The target is D-aminoacyl-tRNA deacylase from Cellvibrio japonicus.

Target sequence: MLGLIQRVRRASVEVDQQVVGEIDQGMLLLLGIQKTDTEASADKLIDKLLAYRLFADADNRMNCNLQQVDGGILVVSQFTLAADTKKGLRPSFSSAAPPAQAQQLYDYFVTQLRSRHAKVATGIFAADMQVSLVNDGPVTFMLEMD

Starting minibinder: STPQDEADMADAMRQLRLVARMMEGNPPGTRWREEFRVGRRDYVAIILVDEDGEANITVTEVLN

Modelled complex:
Amino acid sequence: MLGLIQRVRRASVEVDQQVVGEIDQGMLLLLGIQKTDTEASADKLIDKLLAYRLFADADNRMNCNLQQVDGGILVVSQFTLAADTKKGLRPSFSSAAPPAQAQQLYDYFVTQLRSRHAKVATGIFAADMQVSLVNDGPVTFMLEMD
Amino acid sequence: STPQDEADMADAMRQLRLVARMMEGNPPGTRWREEFRVGRRDYVAIILVDEDGEANITVTEVLN
């Protein structure tokens, strides 16, 4: 399970010109679900996200995690369904889960995350999303859980 | 521009390319708008998924 994390001063997602999710200070998570992913993969990623020290403490050192700063997490699902227009690099090289499998694990991930953190916002799975953010840093991480 | 600013811009571009790669295959019109700073200059990056499912990056300096 892939998580691209960006530290933000604020972020939002719009669908059909309406804000469907927004946060102030926190992290924007771009979630990629792979065909080998399981609920255990989601649980491990959530553990890492909540423990990761990427926020400044009173001494301006990155010693605080998301919960210690009462930050938000904005979860944006992304489709890694390659439009398969290239020969030889088709789905046999794609790690992305099929839409139905991805939807099921996305719902599990969001449910588990909300059970463990208060400030969770989301986009809409499979929607034509307009994502906006103000980067706080830059501080960006790619996390991959098996 | 300083050598540090050039390195910071290269890092920002590398990160934007990672975002673009994850956006490929999303519905056409999917859009990412990111405000970021390098040195004393502000930038806006737009990543737009086109009709072929390719994510195209445009970076513009904000002038005030």
């Amino acid at each position: 399970m892939l998580g691209l994390i960006q530290r933000v001063r604020r972020a939002s997602v719009e669908v059909d010109q309406q804000v469907v999710g927004e946060i102030d200070q926190g992290m924007l998570l771009l979630l990629g679900i792979q065909k080998t992913d399981t609920e255990a993969s989601a649980d491990k990623l959530i553990d890492k996200l909540l423990a990761y020290r990427l926020f400044a403490d009173a001494d301006n050192r990155m010693n605080c995690n998301l919960q210690q700063v009462d930050g938000g997490i904005l979860v944006v699902s992304q489709f890694t369904l390659a439009a398969d227009t290239k020969k030889g690099l088709r789905p046999s090289f794609s790690s992305a889960a099929p839409p139905a499998q991805a939807q099921q694990l996305y719902d599990y991930f969001v449910t588990q995350l909300r059970s463990r953190h208060a400030k969770v916002a989301t986009g809409i799975f499979a929607a034509d999303m307009q994502v906006s953010l103000v980067n706080d840093g830059p501080v960006t991480f790619m996390l991959e859980m098996d | 521009s300083t050598p540090q600013d050039e390195a910071d811009m290269a890092d920002a571009m590398r990160q934007l390319r990672l975002v673009a790669r994850m956006m490929e295959g999303n519905p056409p019109g999917t859009r990412w708008r990111e405000e970021f700073r390098v040195g004393r200059r502000d930038y806006v990056a737009i990543i737009l998924v086109d009709e072929d499912g390719e994510a195209n990056i445009t970076v513009t300096e904000v002038l005030n």

Every structure and outcome described here is a computed prediction, not an experimental measurement.

## Trial 1: E24D/R31I

The binder's loop residue Glu24 only grazes target Thr80. Arg31, in the binder's first strand, pairs backbone to backbone with target Met129 and Val131 and rests against Gln130. The computed result for E24D/R31I is weaker binding, so the starting design remains the running best.

Asp24 makes no lasting contact. Ile31 keeps the Val131 pairing but loses Met129, and binder Gly29 loses its hydrogen bond to target Gln130. Binder Glu34 gains one to target Gln6, but loosening this end of the strand probably costs more.

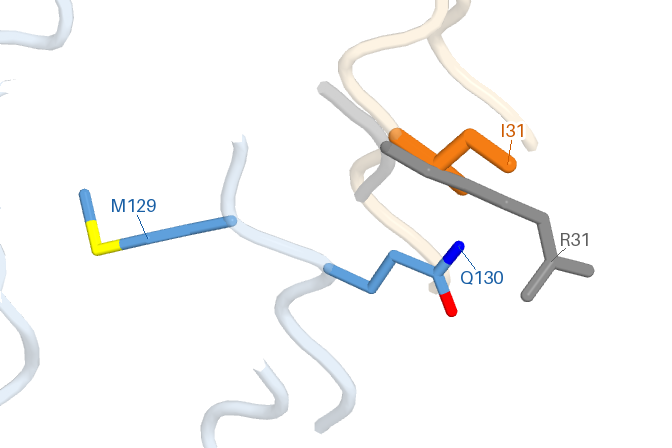
R31I beside target Met129 and Gln130, with the old side chain gray, the new one orange and target residues blue. The close-ups each come from a single predicted structure, whose polar contacts are dashed; the text counts only contacts that most of the models share.

## Trial 2: R33K/E35D

Further along the binder's strand, Arg33 pairs with the backbone of target Val131 and Leu133. Glu35 pairs with Leu133 and Asn135 and leans on Val134. Should these swaps be made, recognition of the target is predicted to deteriorate, and they are dropped.

Both charges and all these contacts survive, so the contacts do not explain the loss. One possibility is that aspartate, which tends to suit strands poorly, weakens the binding edge.

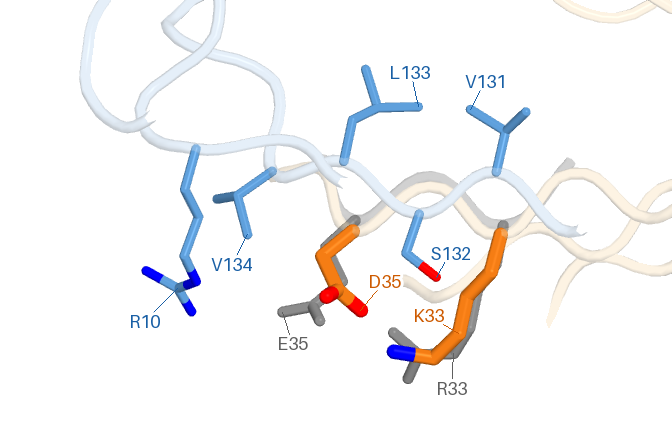
R33K and E35D with target Arg10, Val131, Ser132, Leu133 and Val134.

## Trial 3: R21K/N26S/T30N/E54N

Binder Arg21, in the first helix, and Glu54, in the third strand, have no steady partner on the target. Loop residue Asn26 lies against target Phe79, and Thr30 makes a backbone hydrogen bond to target Asp128. In the modelled complex this variant is affinity-enhancing, and it becomes the running best.

Lys21 reaches target Phe93, Ser26 only brushes Gln78 and Phe79, and Asn54 stays clear of the target. Asn30 keeps the Asp128 bond, packs against that residue and adds a hydrogen bond to the Met129 backbone. A short amide securing the strand's end is a plausible benefit, though no one swap can take the credit.

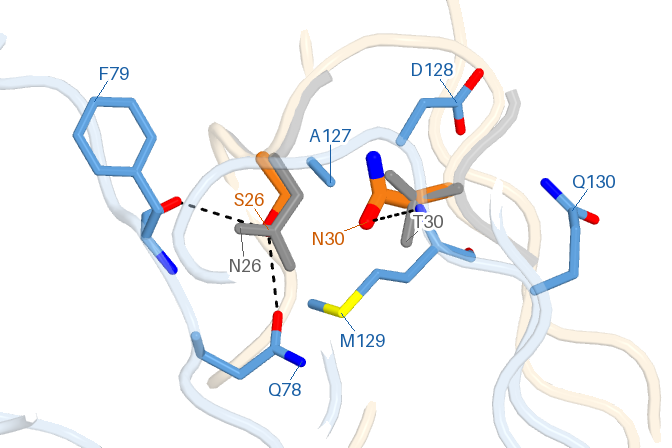
T30N and N26S near target Gln78, Phe79, Asp128, Met129 and Gln130.

## Trial 4: M23V/E34Y

Met23, in the binder's first helix, has only glancing contact with target Gln78. Glu34 sits against target Leu133 and hydrogen-bonds to Asn135. Against the running best, M23V/E34Y likely loses on predicted binding by a wide margin, and it is discarded.

No reliable bound arrangement emerges, so there are no new contacts to read. Tyrosine may be too bulky for this polar spot, and valine's branched side chain may unsettle the helix.

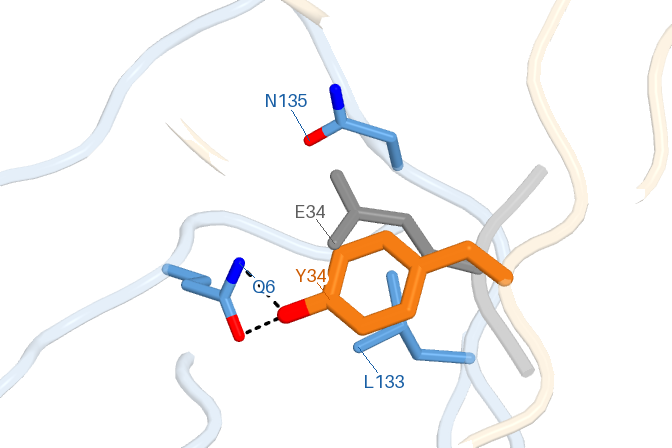
E34Y with target Gln6, Leu133 and Asn135.

## Trial 5: Q15N/T60E

In the running best, Gln15 on the binder's first helix packs against target Thr140, while Thr60 in the third strand has no stable contact. Binding is computed to be tighter with Q15N/T60E, and both swaps are carried forward.

Asn15 keeps the packing and also hydrogen-bonds to Thr140, whereas Glu60 remains off the interface. The shorter amide may meet the threonine more easily in this design, although an indirect effect of Glu60 cannot be excluded.

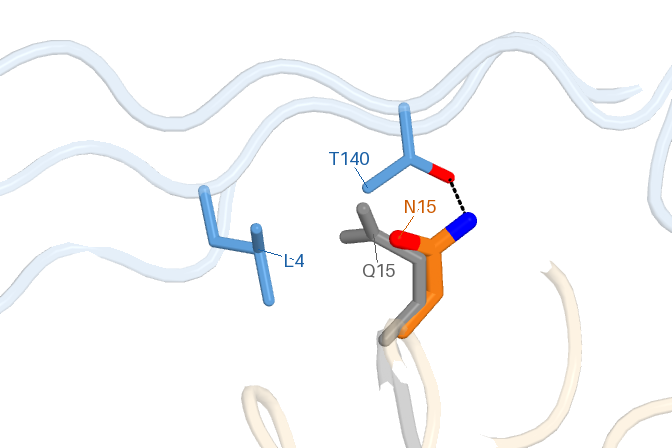
Q15N beside target Leu4 and Thr140.

## Trial 6: L18R/R31E

Leu18, on the binder's first helix, just reaches target Leu4, and Arg31 pairs with target Met129 and Val131. With L18R/R31E, predicted recognition continues essentially unaltered, and the running best stands.

Arg18 packs against target Leu4 and Met142, and binder Met23, Ser26 and Asn30 meet target Phe79. In exchange, binder Met22 leaves Leu4, and Glu34 loses its bond to target Gln6 and its packing on Asn135. Glu31 retains the backbone pairing despite the reversed charge and touches Gln130, which suggests that pairing matters more here than charge.

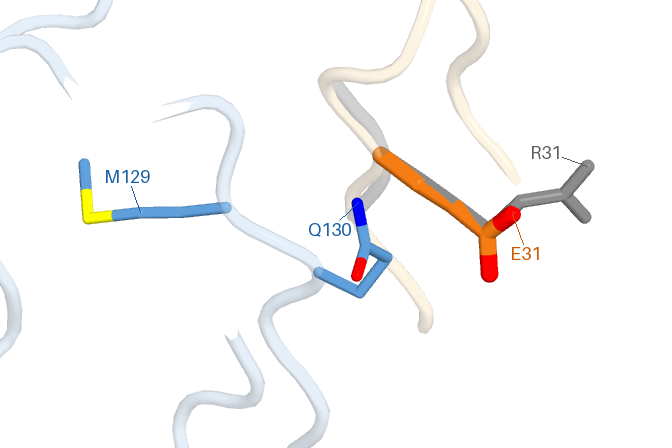
R31E next to target Met129 and Gln130.

## Trial 7: N30I/E34S

Binder Asn30 rests on target Asp128 and bonds to the Met129 backbone. Glu34 hydrogen-bonds to target Gln6 and Asn135 while packing on Leu133 and Asn135. For the complex, N30I/E34S is predicted to be roughly affinity-neutral, and it is not kept.

Ile30 trades its polar contact for packing on target Phe79. Ser34 still touches Leu133 and bonds to Asn135, but both it and binder Trp32 are now out of contact with Gln6. Binder Glu35 and Phe36 gain contacts with Asn135, so the gains and losses may simply cancel.

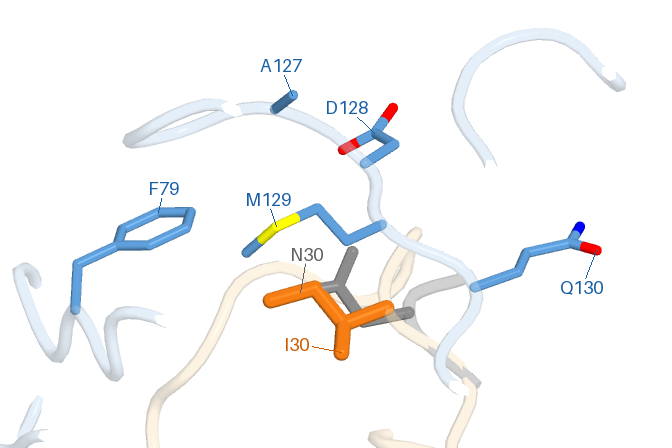
N30I among target Phe79, Asp128, Met129 and Gln130.

## Trial 8: M23V/S26N/R31Y/E35F

Binder Met23 skims target Gln78, and Ser26 skims Gln78 and Phe79. Arg31 and Glu35 pair with the target's strand, at Met129 and Val131 and at Leu133 and Asn135 respectively. This variant likely loses to the running best on modelled binding and is set aside.

Val23 and Asn26 remain marginal, and Phe35 adds nothing to the glutamate's contacts. Tyr31 loses the Met129 pairing, while binder Gly29 lets go of target Gln130, Asn30 stops packing on Asp128, and Val19 leaves Leu4. As in trial 1, fraying at the start of the strand is a likely cause.

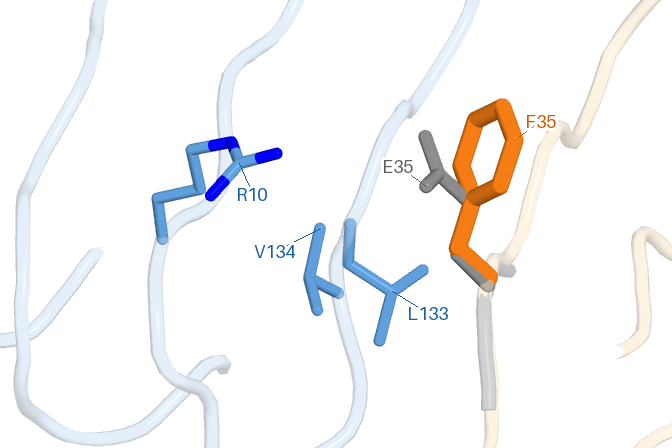
E35F with target Arg10, Leu133 and Val134.

## Trial 9: L18V/M22Q

On the binder's first helix, Leu18 lightly touches target Leu4, and Met22 lies across a hydrophobic patch of Leu4, Leu30 and Met142. Computed binding for L18V/M22Q is about the same, leaving the running best in place.

Val18 grazes Leu4 and Met142, and the more polar Gln22 keeps only Leu30. The binder shifts, losing the contacts of its Val19, Gly29 and Trp32 with target Leu4, Gln130 and Gln6, respectively. Binder Met23, Asn30 and Trp32 settle against target Phe79, which may make up the difference.

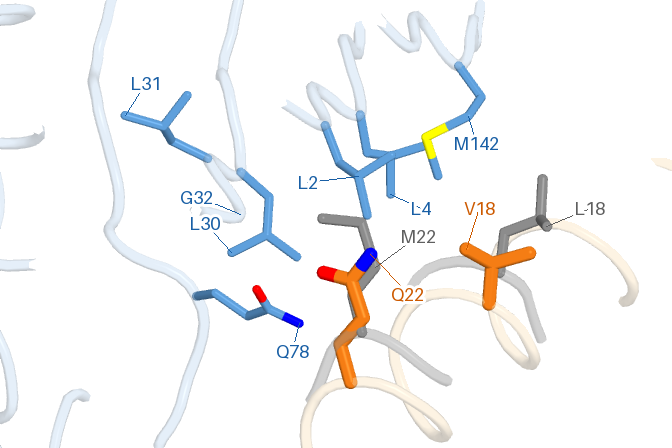
M22Q and L18V near target Leu2, Leu4, Leu30, Gln78 and Met142.

## Trial 10: N30H/R33F

Binder Asn30 packs on target Asp128 and bonds to the Met129 backbone, while Arg33 pairs with target Val131 and Leu133. Should both be swapped, recognition is expected to deteriorate, so neither change is kept.

His30 retains the hydrogen bond but packs on Met129 instead of Asp128. Phe33 preserves the pairing and adds contact with target Ser132. Nothing here clearly accounts for the decline, and extra contact evidently need not improve a prediction.

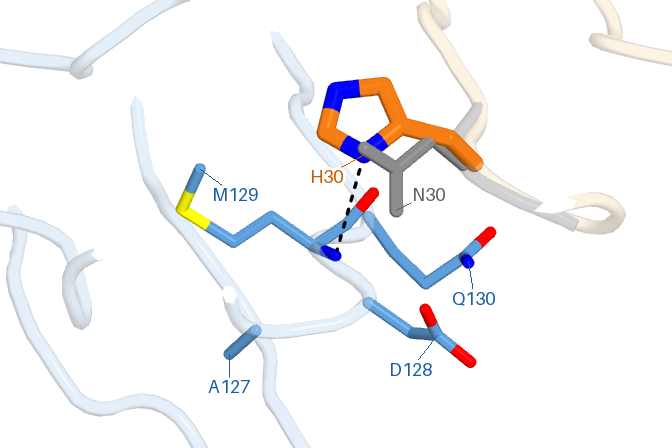
N30H beside target Ala127, Asp128, Met129 and Gln130.

## Trial 11: N15Q/W32H

Binder Asn15 packs against and bonds to target Thr140. Trp32, on the binder's first strand, spreads over target Gln6, Leu28, Val131 and Leu133. N15Q/W32H is modelled as an affinity-enhancing change and becomes the running best.

The restored Gln15 now packs along target Pro138, Val139 and Thr140, hydrogen-bonding to their backbone and to the Thr140 side chain. His32 covers less surface than tryptophan but keeps Leu133 and forms a hydrogen bond to Gln6. Binder Met22 gains target Leu2, while Asn30 loses its packing on Asp128.

Glutamine did not make this network in the starting design. The smaller ring at position 32 may let the helix settle where the longer amide can reach the target's backbone, so the swaps may depend on each other.

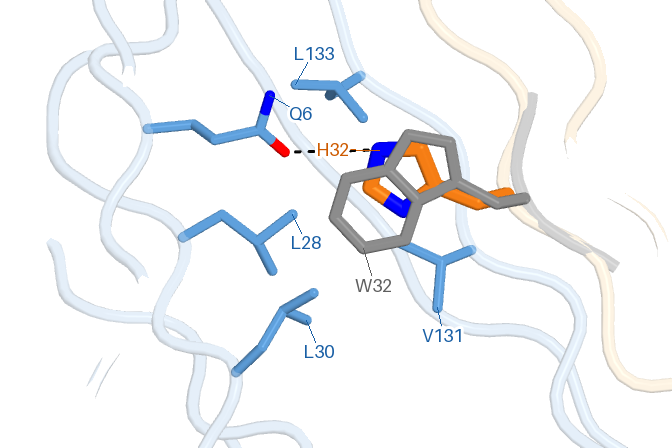
W32H with target Gln6, Leu28, Leu30, Val131 and Leu133.

## Trial 12: V19I/N30Q

Val19, on the binder's first helix, rests on target Leu4, and Asn30 hydrogen-bonds to target Asp128 and Met129. Against the running best, V19I/N30Q likely loses heavily on predicted binding, and it is rejected.

Each side chain grows by just one carbon. Ile19 adds target Leu30, and Gln30 keeps Asp128 but bonds to Gln78 in place of Met129. Meanwhile binder Gln15 loses its hold on target Pro138 and its packing on Val139. The added bulk may nudge the helix out of position, though either swap could be responsible.

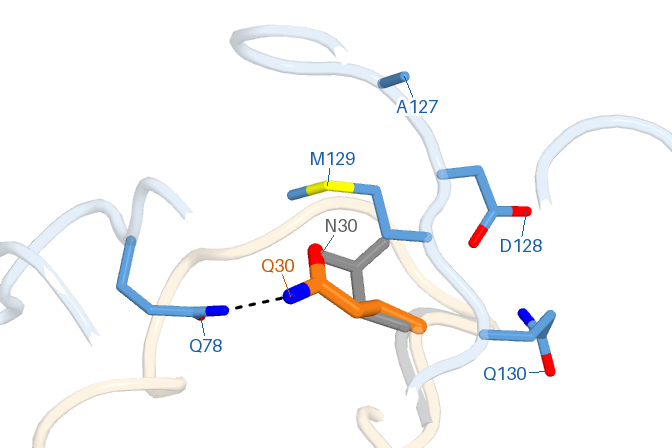
N30Q near target Gln78, Asp128, Met129 and Gln130.

## Trial 13: S26T/D52Y

Ser26, in a binder loop, now hydrogen-bonds to target Gln78. Asp52, in another loop, has no regular contact with the target. Computed binding is practically unaltered by S26T/D52Y, and the running best is retained.

Thr26 packs against Gln78 instead of bonding to it, and Tyr52 stays away from the interface. The serine's hydrogen bond therefore seems replaceable.

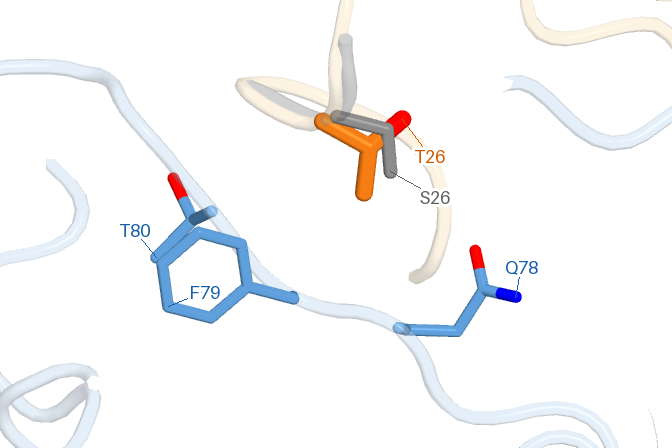
S26T with target Gln78, Phe79 and Thr80.

## Trial 14: P27T/G29R/R31Y/E34D

Binder Pro27 lies against target Leu81, and Gly29 bonds through its backbone to target Gln130. Arg31 pairs with target Met129 and Val131, and Glu34 bonds to Gln6 and Asn135. With these swaps, predicted recognition deteriorates sharply, and none is carried forward.

The variant has no trustworthy docked structure. Removing both proline and glycine could reshape the turn into the strand, and aspartate may hold its charge awkwardly close to the backbone, but the effects cannot be separated.

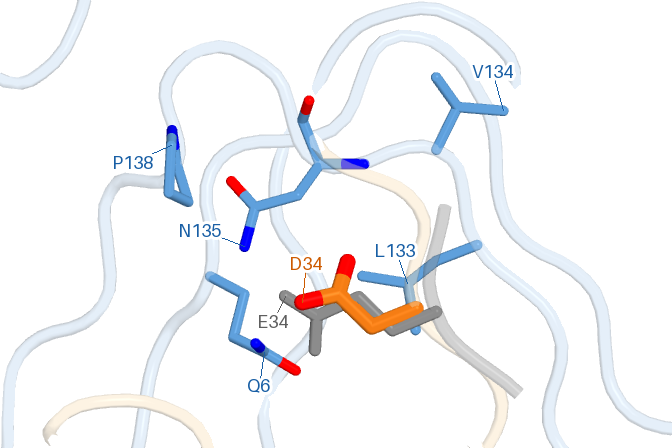
E34D laid onto the earlier design's pose, with target Gln6, Leu133, Val134, Asn135 and Pro138.

## Trial 15: Q15F/N54K

Binder Gln15 is hydrogen-bonded along target Pro138, Val139 and Thr140, whereas Asn54 is away from the interface. In the predicted complex, Q15F/N54K is strongly affinity-reducing, and it is discarded.

Phe15 packs on target Leu4, Gln6 and Thr140, but its ring cannot replace the amide's hydrogen bonds. Binder Val19 gains target Leu30, while Met22 loses Leu2 and Met142 and Ser26 loses its bond to Gln78. Since Lys54 makes no steady contact, losing the polar anchor at position 15 is the likelier cause.

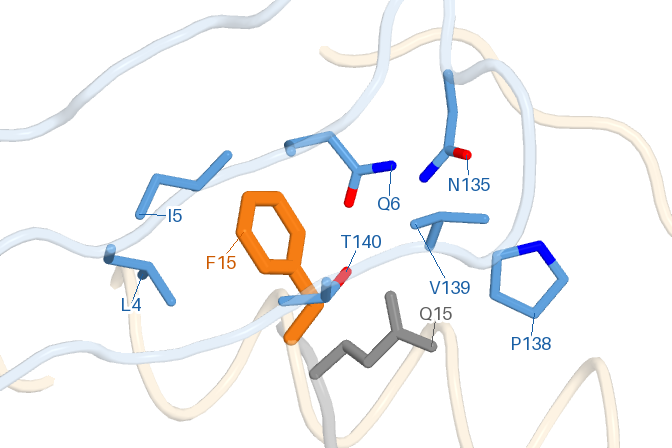
Q15F among target Leu4, Gln6, Pro138, Val139 and Thr140.

## Trial 16: E24Q/R31Y/E34D/R37E

Binder Glu24 brushes target Thr80, and Arg37 brushes target Gly137 and Pro138. Arg31 again pairs with target Met129 and Val131, and Glu34 bonds to Gln6 and Asn135. Against the running best, this variant likely loses by a large margin on computed binding, and it is dropped.

No dependable binding position is found. The variant shares R31Y/E34D with trial 14, which casts suspicion on that pair without isolating either swap.

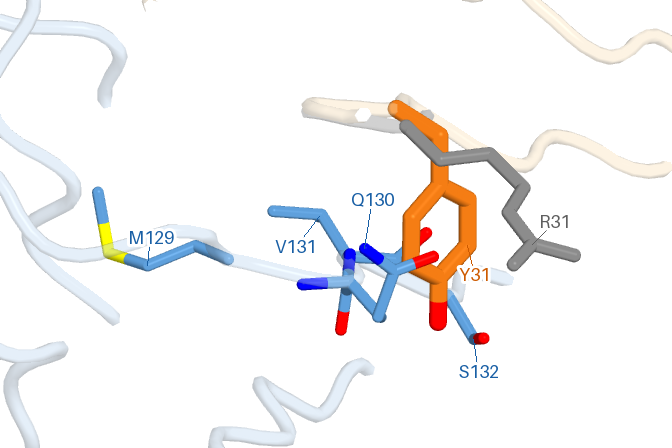
R31Y laid onto the earlier design's pose, with target Met129, Gln130, Val131 and Ser132.

## What the predictions favor

The best design overall comes from trial 11. It carries R21K/N26S/T30N/W32H/E54N/T60E, with position 15 back to glutamine. Its interface is modelled with confidence, and its predicted binding is far better than that of the start.

Final sequence: STPQDEADMADAMRQLRLVAKMMEGSPPGNRHREEFRVGRRDYVAIILVDEDGNANITVEEVLN

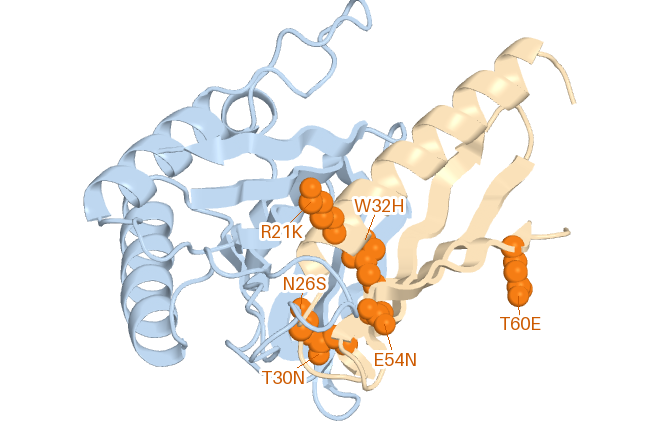
The whole final complex, with the target pale blue, the binder pale orange and side chains that differ from the start as orange spheres.

The predictions favor a binder strand, positions 29 to 35, running along target Asp128 to Asn135 and held by backbone pairing at 31, 33 and 35. Arginine or glutamate preserves that pairing at 31, and the original Arg33 and Glu35 are the safest choices. Between them, the preferred side chains are polar: asparagine at 30 for the target's Met129 backbone, histidine at 32 for Gln6, and glutamate at 34 for Gln6 and Asn135. Isoleucine at 30 and serine at 34 are tolerated together.

On the binder's helix, they favor an amide at 15, best as glutamine alongside His32, to bond with target Pro138 to Thr140. Val19 and the flexible Met22 cover the hydrophobic patch around target Leu4, although a variant with Gln22 ties. In the following loop, Gly25 and Pro27 hold target Leu81, and serine or threonine at 26 meets Gln78.

The swaps to avoid, all judged in combination with others, are phenylalanine at 15, isoleucine at 19, valine at 23, glutamine or histidine at 30, isoleucine or tyrosine at 31, and tyrosine or aspartate at 34. Above all, the predictions favor keeping the strand paired and the helix's hydrogen bonds intact over adding bulk.